# Substitutions in a minibinder for a cyclic nucleotide-binding protein

The target is a cyclic nucleotide-binding protein from Pseudomonadota, possibly a single domain of it.

Target sequence: MEHVGKDELIFEQGGVARCAYALAAGSIRIVQTGGDGRQVIIRFVAQGEMFGTVPLFTDHLFPADAIAAEPSLIFLWSEADFLALIDRYPRLSVNVVRIIGACLAEAQDRIRELSTQRAERRIAHAVLRLASKAERNAEGNMAIDIPLRRKDLAEVSGTTLHTASRTLAAWQKAGLLVSHEQRLVIHDLPAIGRISEDVDR

Starting binder: SKEEDEFYARAEEVFAAINAMLAKLGAEYRRLLKKHGSEDHPEVKAILRKMIIYGMKAQKIDMLLQYRAELLQ

All structures here are computed, so read every effect on binding as a prediction, not a measurement.

## E12V and R49I

What happens when two charged binder residues turn hydrophobic? E12, in the first helix, grazes target I111. R49, in the second, lies against target I86 and forms a salt bridge with D87.

Computed binding drops sharply, and no reliable complex emerges. Isoleucine cannot keep the salt bridge, but either substitution could be responsible. The starting binder remains the template, the best design so far.

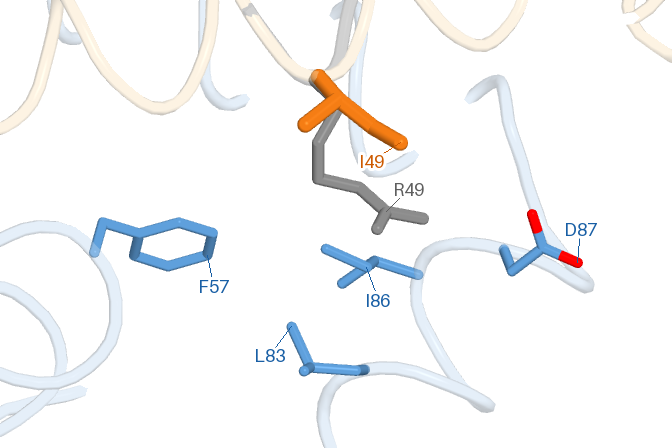
R49I overlaid on the template's pose near target F57, L83, I86 and D87, with the old side chain gray, the new one orange and target residues blue. In every panel, a dashed line is a polar contact in that particular model; the text follows the consensus of the predictions, so the two can differ.

## Y8M

How does methionine compare with tyrosine in the binder's first helix? Y8 rests against target L114 and R118.

Computed binding goes up, and this candidate becomes the template. M8 keeps both partners, while binder E12 gains a hydrogen bond to target S115 and E4 loses its salt bridge to R118. A flexible side chain may let the helix settle differently.

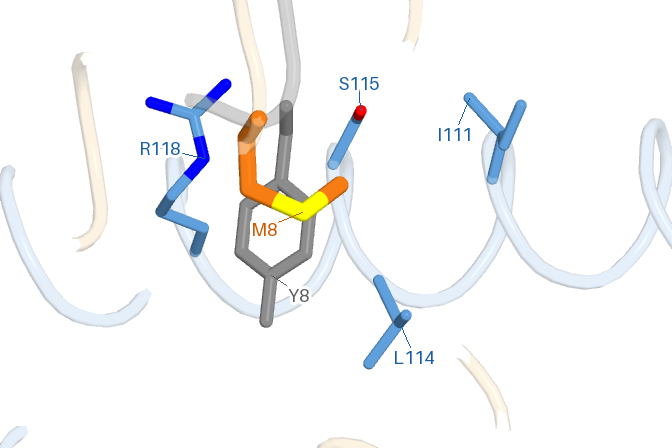
Y8M beside target I111, L114, S115 and R118.

## M8F

What does phenylalanine do at the same position? Binder M8 contacts target L114 and R118.

The substitution is predicted to be severely damaging, leaving the binder's placement uncertain, so M8 stays. Size alone is a poor explanation, since the larger tyrosine fitted here, and the contacts offer no other.

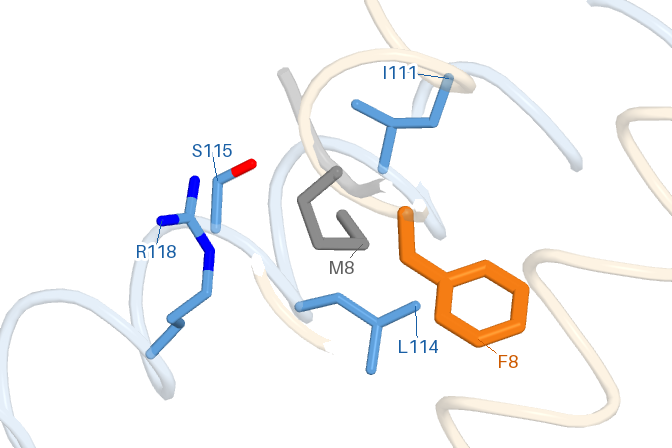
M8F overlaid on the template's pose near target I111, L114, S115 and R118.

## K45H and I53V

What follows from shortening two side chains in the second helix? Binder K45 hydrogen-bonds to the backbone of target D87 and leans on P90. Binder I53 only brushes target F57.

The pair is predicted to destabilize the complex greatly, with no dependable pose, and is dropped. Histidine may lack lysine's reach, though the valine could also contribute.

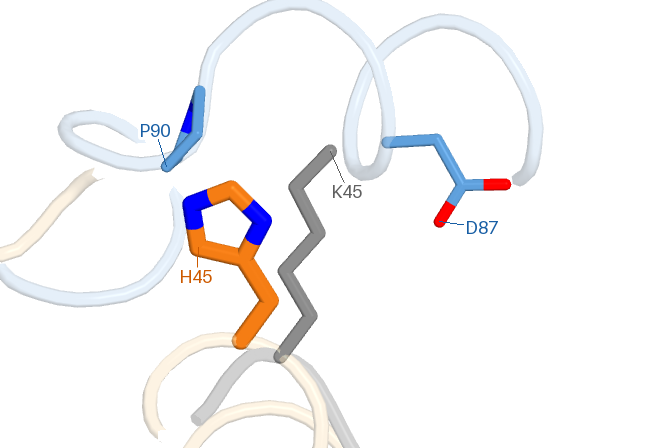
K45H beside target D87 and P90.

## F15L and R49L

How does leucine serve in each helix? Binder F15 sits against target L104, A107 and I111. In this template, binder R49 only skims target F57, L83, I86 and D87.

Computed binding falls steeply, no convincing arrangement is found, and the template stands. Leucine may cover the hydrophobic patch less fully than F15, but this candidate also removes R49.

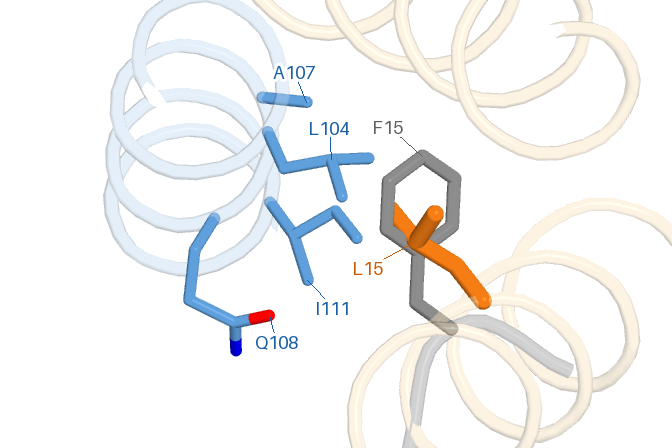
F15L overlaid on the template's pose near target L104, A107, Q108 and I111.

## I52A and L72V

What is the effect of two smaller hydrophobic residues? Binder I52 nestles against target F57, S93 and V96. L72, near the binder's end, lightly touches a region including target L114 and R121.

This candidate is predicted to be very damaging and cannot be placed reliably, so it is discarded. A cavity left by alanine is a plausible cause, although I52A is not tested alone.

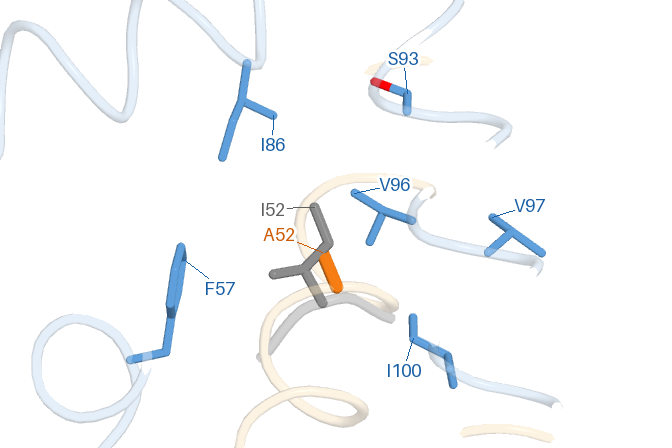
I52A among target F57, I86, S93, V96, V97 and I100.

## I53W and Y67Q

What if the second helix gains one aromatic residue and loses another? Binder I53 grazes target F57. Binder Y67 lies across target Q32, G34 and V40 and hydrogen-bonds to the G34 backbone.

Computed binding goes far down, with no trustworthy pose, and neither substitution is kept. Glutamine lacks the flat ring that covers these strand residues, and tryptophan may crowd its surroundings.

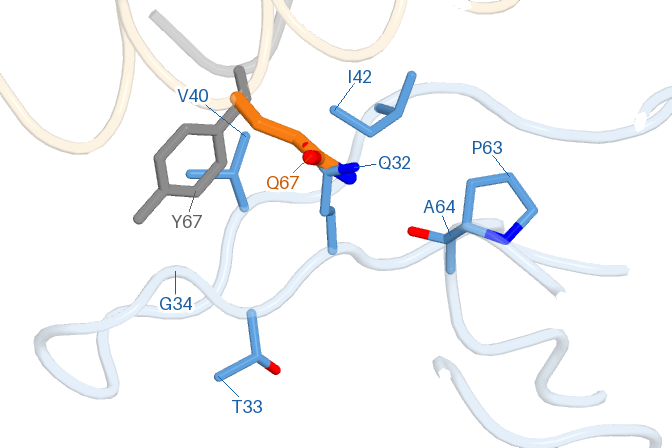
Y67Q overlaid on the template's pose near target Q32, T33, G34, V40, I42, P63 and A64.

## N19I and K60T

How do branched side chains fare at two polar contacts? Binder N19, in the first helix, hydrogen-bonds to target Q108. K60, in the second, forms a salt bridge with D59 in a target loop.

Together they are predicted to destabilize the complex badly, leaving its geometry unresolved. Neither new side chain can reproduce the old interaction, which may explain the loss. The template is unchanged.

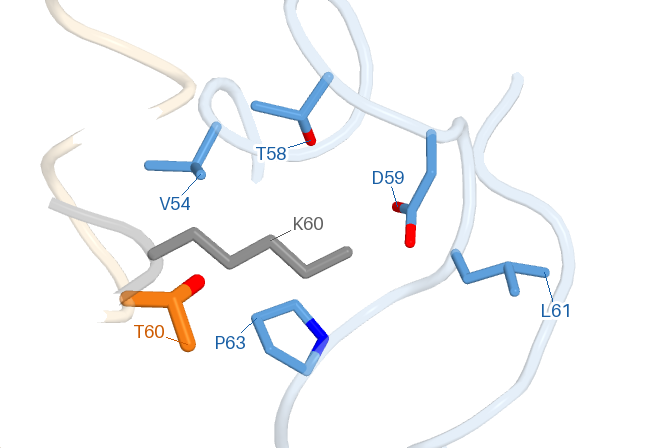
K60T overlaid on the template's pose near target V54, T58, D59, L61 and P63.

## E39H and D40T

What does removing two acids from the binder's loop do? E39 touches target P90 and V94, and D40 just reaches P90.

The pair is predicted to be tolerated, without a clear gain, and is not adopted. H39 and T40 keep the same partners, suggesting that these contacts need no negative charge. Elsewhere, binder K45 gains a salt bridge to target D87.

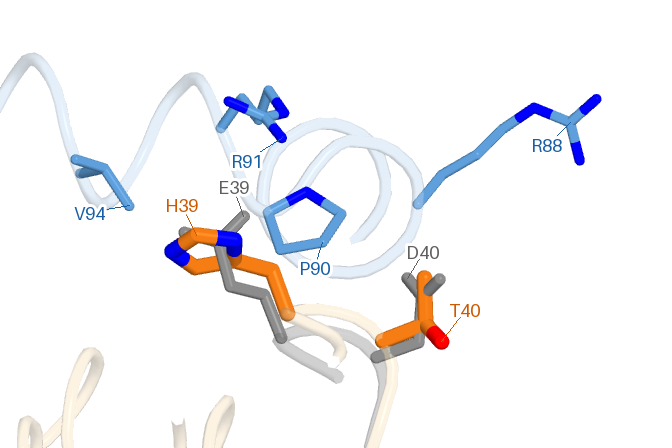
E39H and D40T near target R88, P90, R91 and V94.

## L65A

How does alanine perform late in the second helix? Binder L65 lies against target R110, I111 and L114.

Computed binding plunges and no credible complex is modeled, so L65 stays. This substitution comes alone, so the loss belongs to it. A methyl group probably cannot fill the space leucine occupies along this target helix.

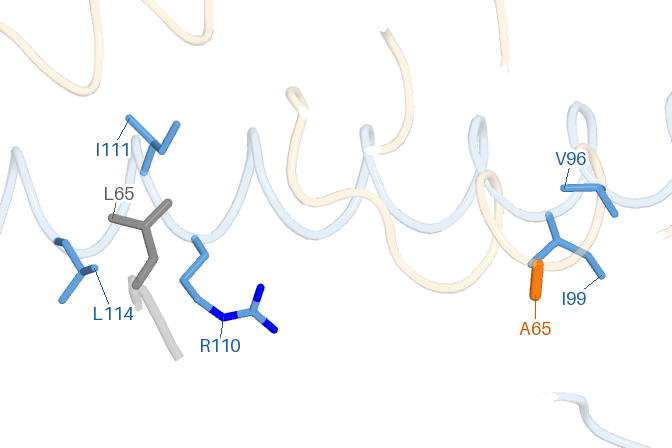
L65A overlaid on the template's pose near target V96, I99, R110, I111 and L114.

## M56W and L72Q

What comes of a bulkier residue midway along the second helix and a polar one at its end? Binder M56 presses on target V54 and F57, while binder L72 has only glancing contacts, including target L114.

The candidate is predicted to be highly damaging, has no well-defined pose, and is set aside. Tryptophan may be too large for the M56 site, but L72Q cannot be excluded.

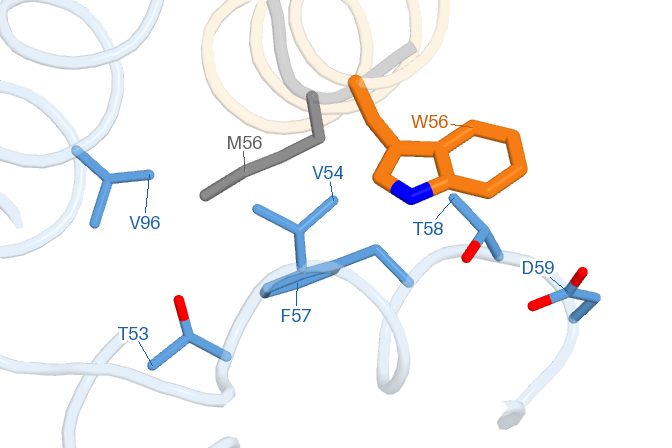
M56W near target T53, V54, F57, T58, D59 and V96.

## E39L

What does leucine do in the binder's loop? E39 meets target P90 and V94.

It is predicted to stabilize the complex, and L39 enters the template. Leucine keeps those partners and adds target R91, while binder K45 gains a salt bridge to D87. Proline, valine and the carbon stem of arginine offer a nonpolar surface that probably suits leucine better than a carboxylate.

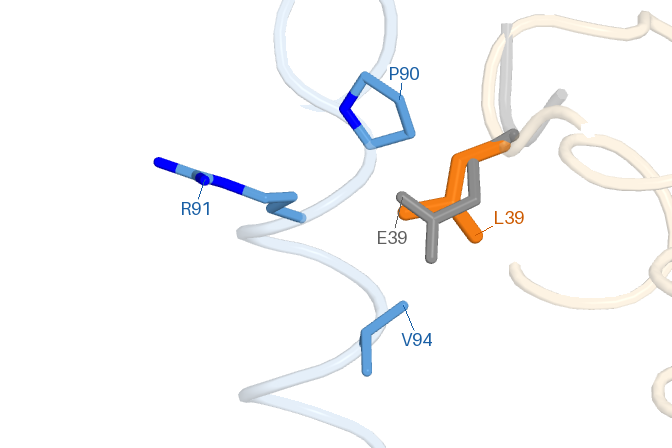
E39L beside target P90, R91 and V94.

## D40E

How does a longer acid behave next door? Binder D40 makes only faint contact with target P90.

Computed binding holds about level, so D40 stays. E40 rests more fully on P90, but binder L39 loses contact with target R91, and the changes may offset each other.

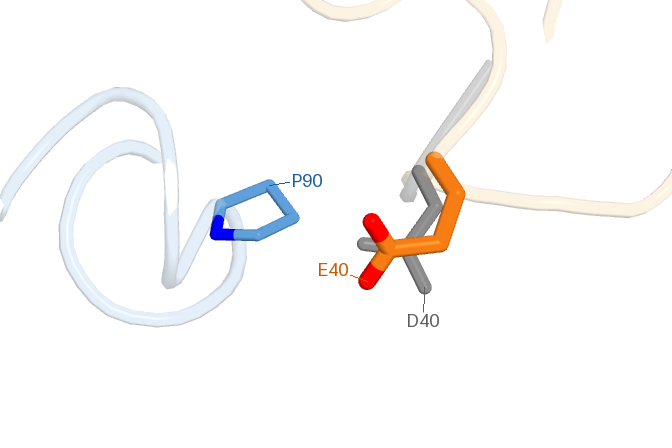
D40E beside target P90.

## N19V

What does valine do in place of the first helix's asparagine? Binder N19 now only grazes target L104 and Q108.

The substitution is predicted to be roughly neutral and is not carried forward. V19 settles against Q108, while binder D5 loses salt bridges to target R118 and R122. A polar side chain seems dispensable at 19. That casts some suspicion on K60T in the earlier pair, although both the template and the residue at 19 differed.

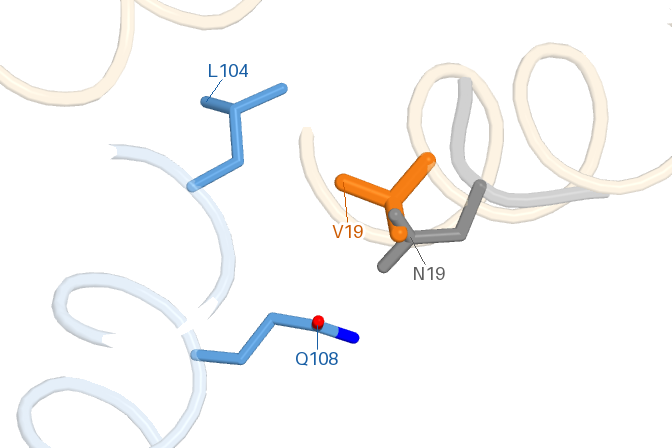
N19V beside target L104 and Q108.

## Q59L and D62L

What happens with two leucines in the second helix? Binder Q59 brushes target V54, I100 and C103. Binder D62 touches target A107 and forms a salt bridge with R110.

The pair is predicted to be advantageous and joins the template. L59 fits against target V54, I100, C103 and L104, and L62 against L104 and A107. Covering this hydrophobic surface probably outweighs the lost salt bridge, though neither leucine can be credited alone. The first helix also changes partners, with binder M8, E12 and F15 now contacting target R112.

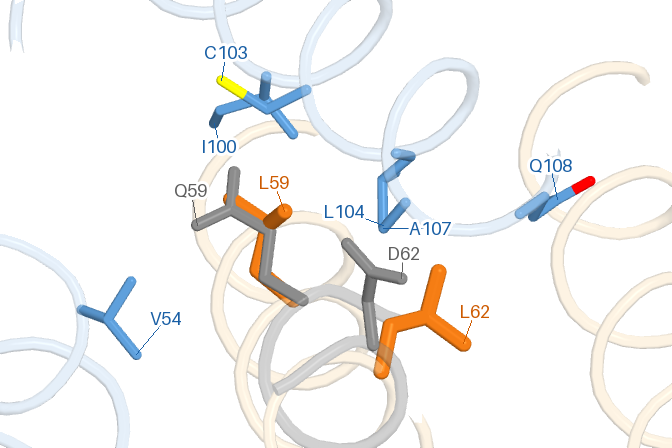
Q59L and D62L, with the old binder overlaid on the new pose, near target V54, I100, C103, L104, A107 and Q108.

## L62I

Does the position of a branch matter? Binder L62 lies on target L104 and A107.

Computed binding hardly moves, and the template keeps leucine. I62 has the same partners, suggesting that this spot accepts either hydrophobic shape.

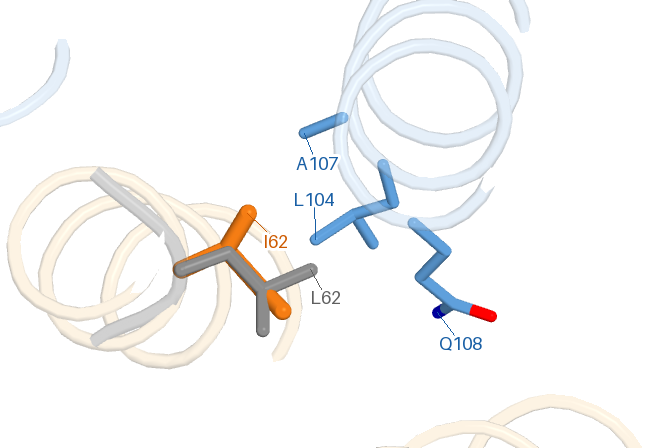
L62I beside target L104, A107 and Q108.

## M8F alongside L39, L59 and L62

How does phenylalanine fare in the current template? Binder M8 now contacts target I111, R112 and S115.

This time it is predicted to be tolerated, with no clear benefit, so M8 remains. F8 lies against target I111, L114, S115 and R118. The added leucines may anchor the binder enough to absorb a substitution that was damaging without them.

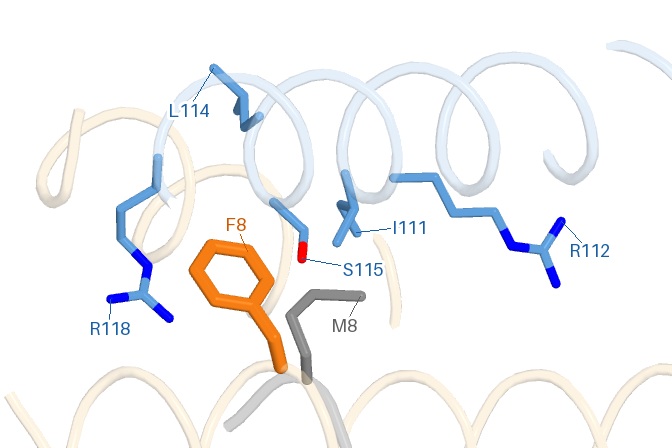
M8F among target I111, R112, L114, S115 and R118.

## M56T

What does a short, polar residue do at binder position 56? M56 reaches target T53, V54, F57 and I100.

Computed binding goes down sharply, and M56 is retained. T56 touches only target V54 and T58, and binder K57 and K60 lose contact with T58, as does L59 with V54. Threonine is probably too short to fill this largely hydrophobic site.

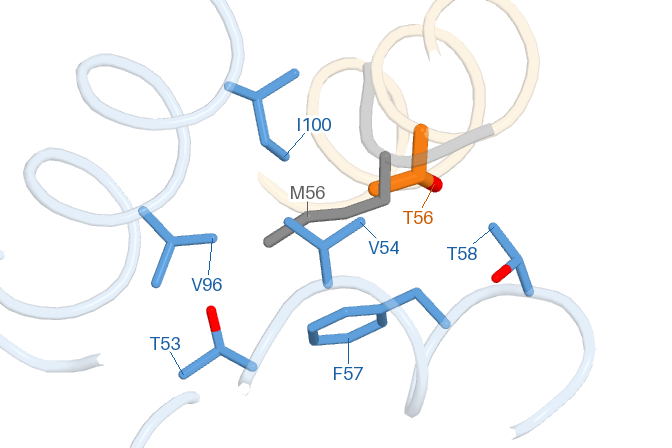
M56T near target T53, V54, F57, T58, V96 and I100.

## The resulting design

The best design carries Y8M, E39L, Q59L and D62L. Its computed binding is far above that of the starting binder, and its interface is modeled with confidence.

Final sequence: SKEEDEFMARAEEVFAAINAMLAKLGAEYRRLLKKHGSLDHPEVKAILRKMIIYGMKALKILMLLQYRAELLQ

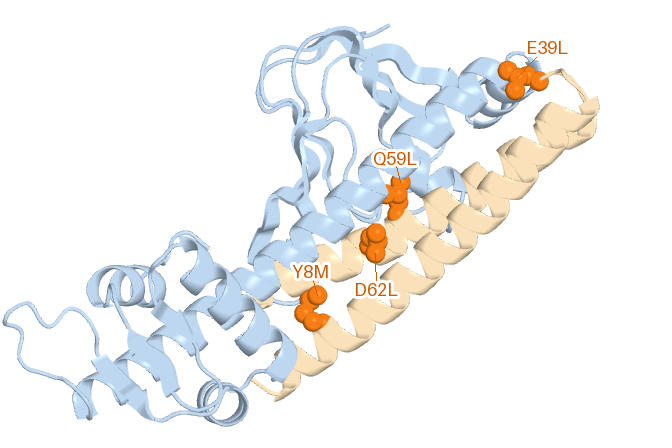
The whole final complex, with the target pale blue, the binder pale orange and side chains that differ from the start as orange spheres.

## What this target wants from a binder

The predictions favor a hydrophobic face on the binder's second helix, covering target V54, F57 and the helical surface from V94 to A107. Binder L48, I52 and M56 lie along it, joined by leucine at 59 and leucine or isoleucine at 62. They also favor leucine at 39, against target P90 and V94, and methionine at 8, near target I111. Phenylalanine at 8 is tolerated only in the later template.

Around this core, the models favor keeping aromatic residues at binder 15 and 67, and long basic ones at 45 and 49 near target D87 and at 60 near target D59. Evidence for these, and for I52, comes only from paired substitutions. Positions 19 and 40 appear more permissive.

The clearest things to avoid are threonine at 56 and alanine at 65, each predicted to be severely damaging alone, though L65 was tested only before its neighborhood changed. Tryptophan at 53 or 56 is also suspect. Overall, the predictions favor medium-sized hydrophobic side chains on the target's nonpolar patches, with the surrounding salt bridges largely preserved.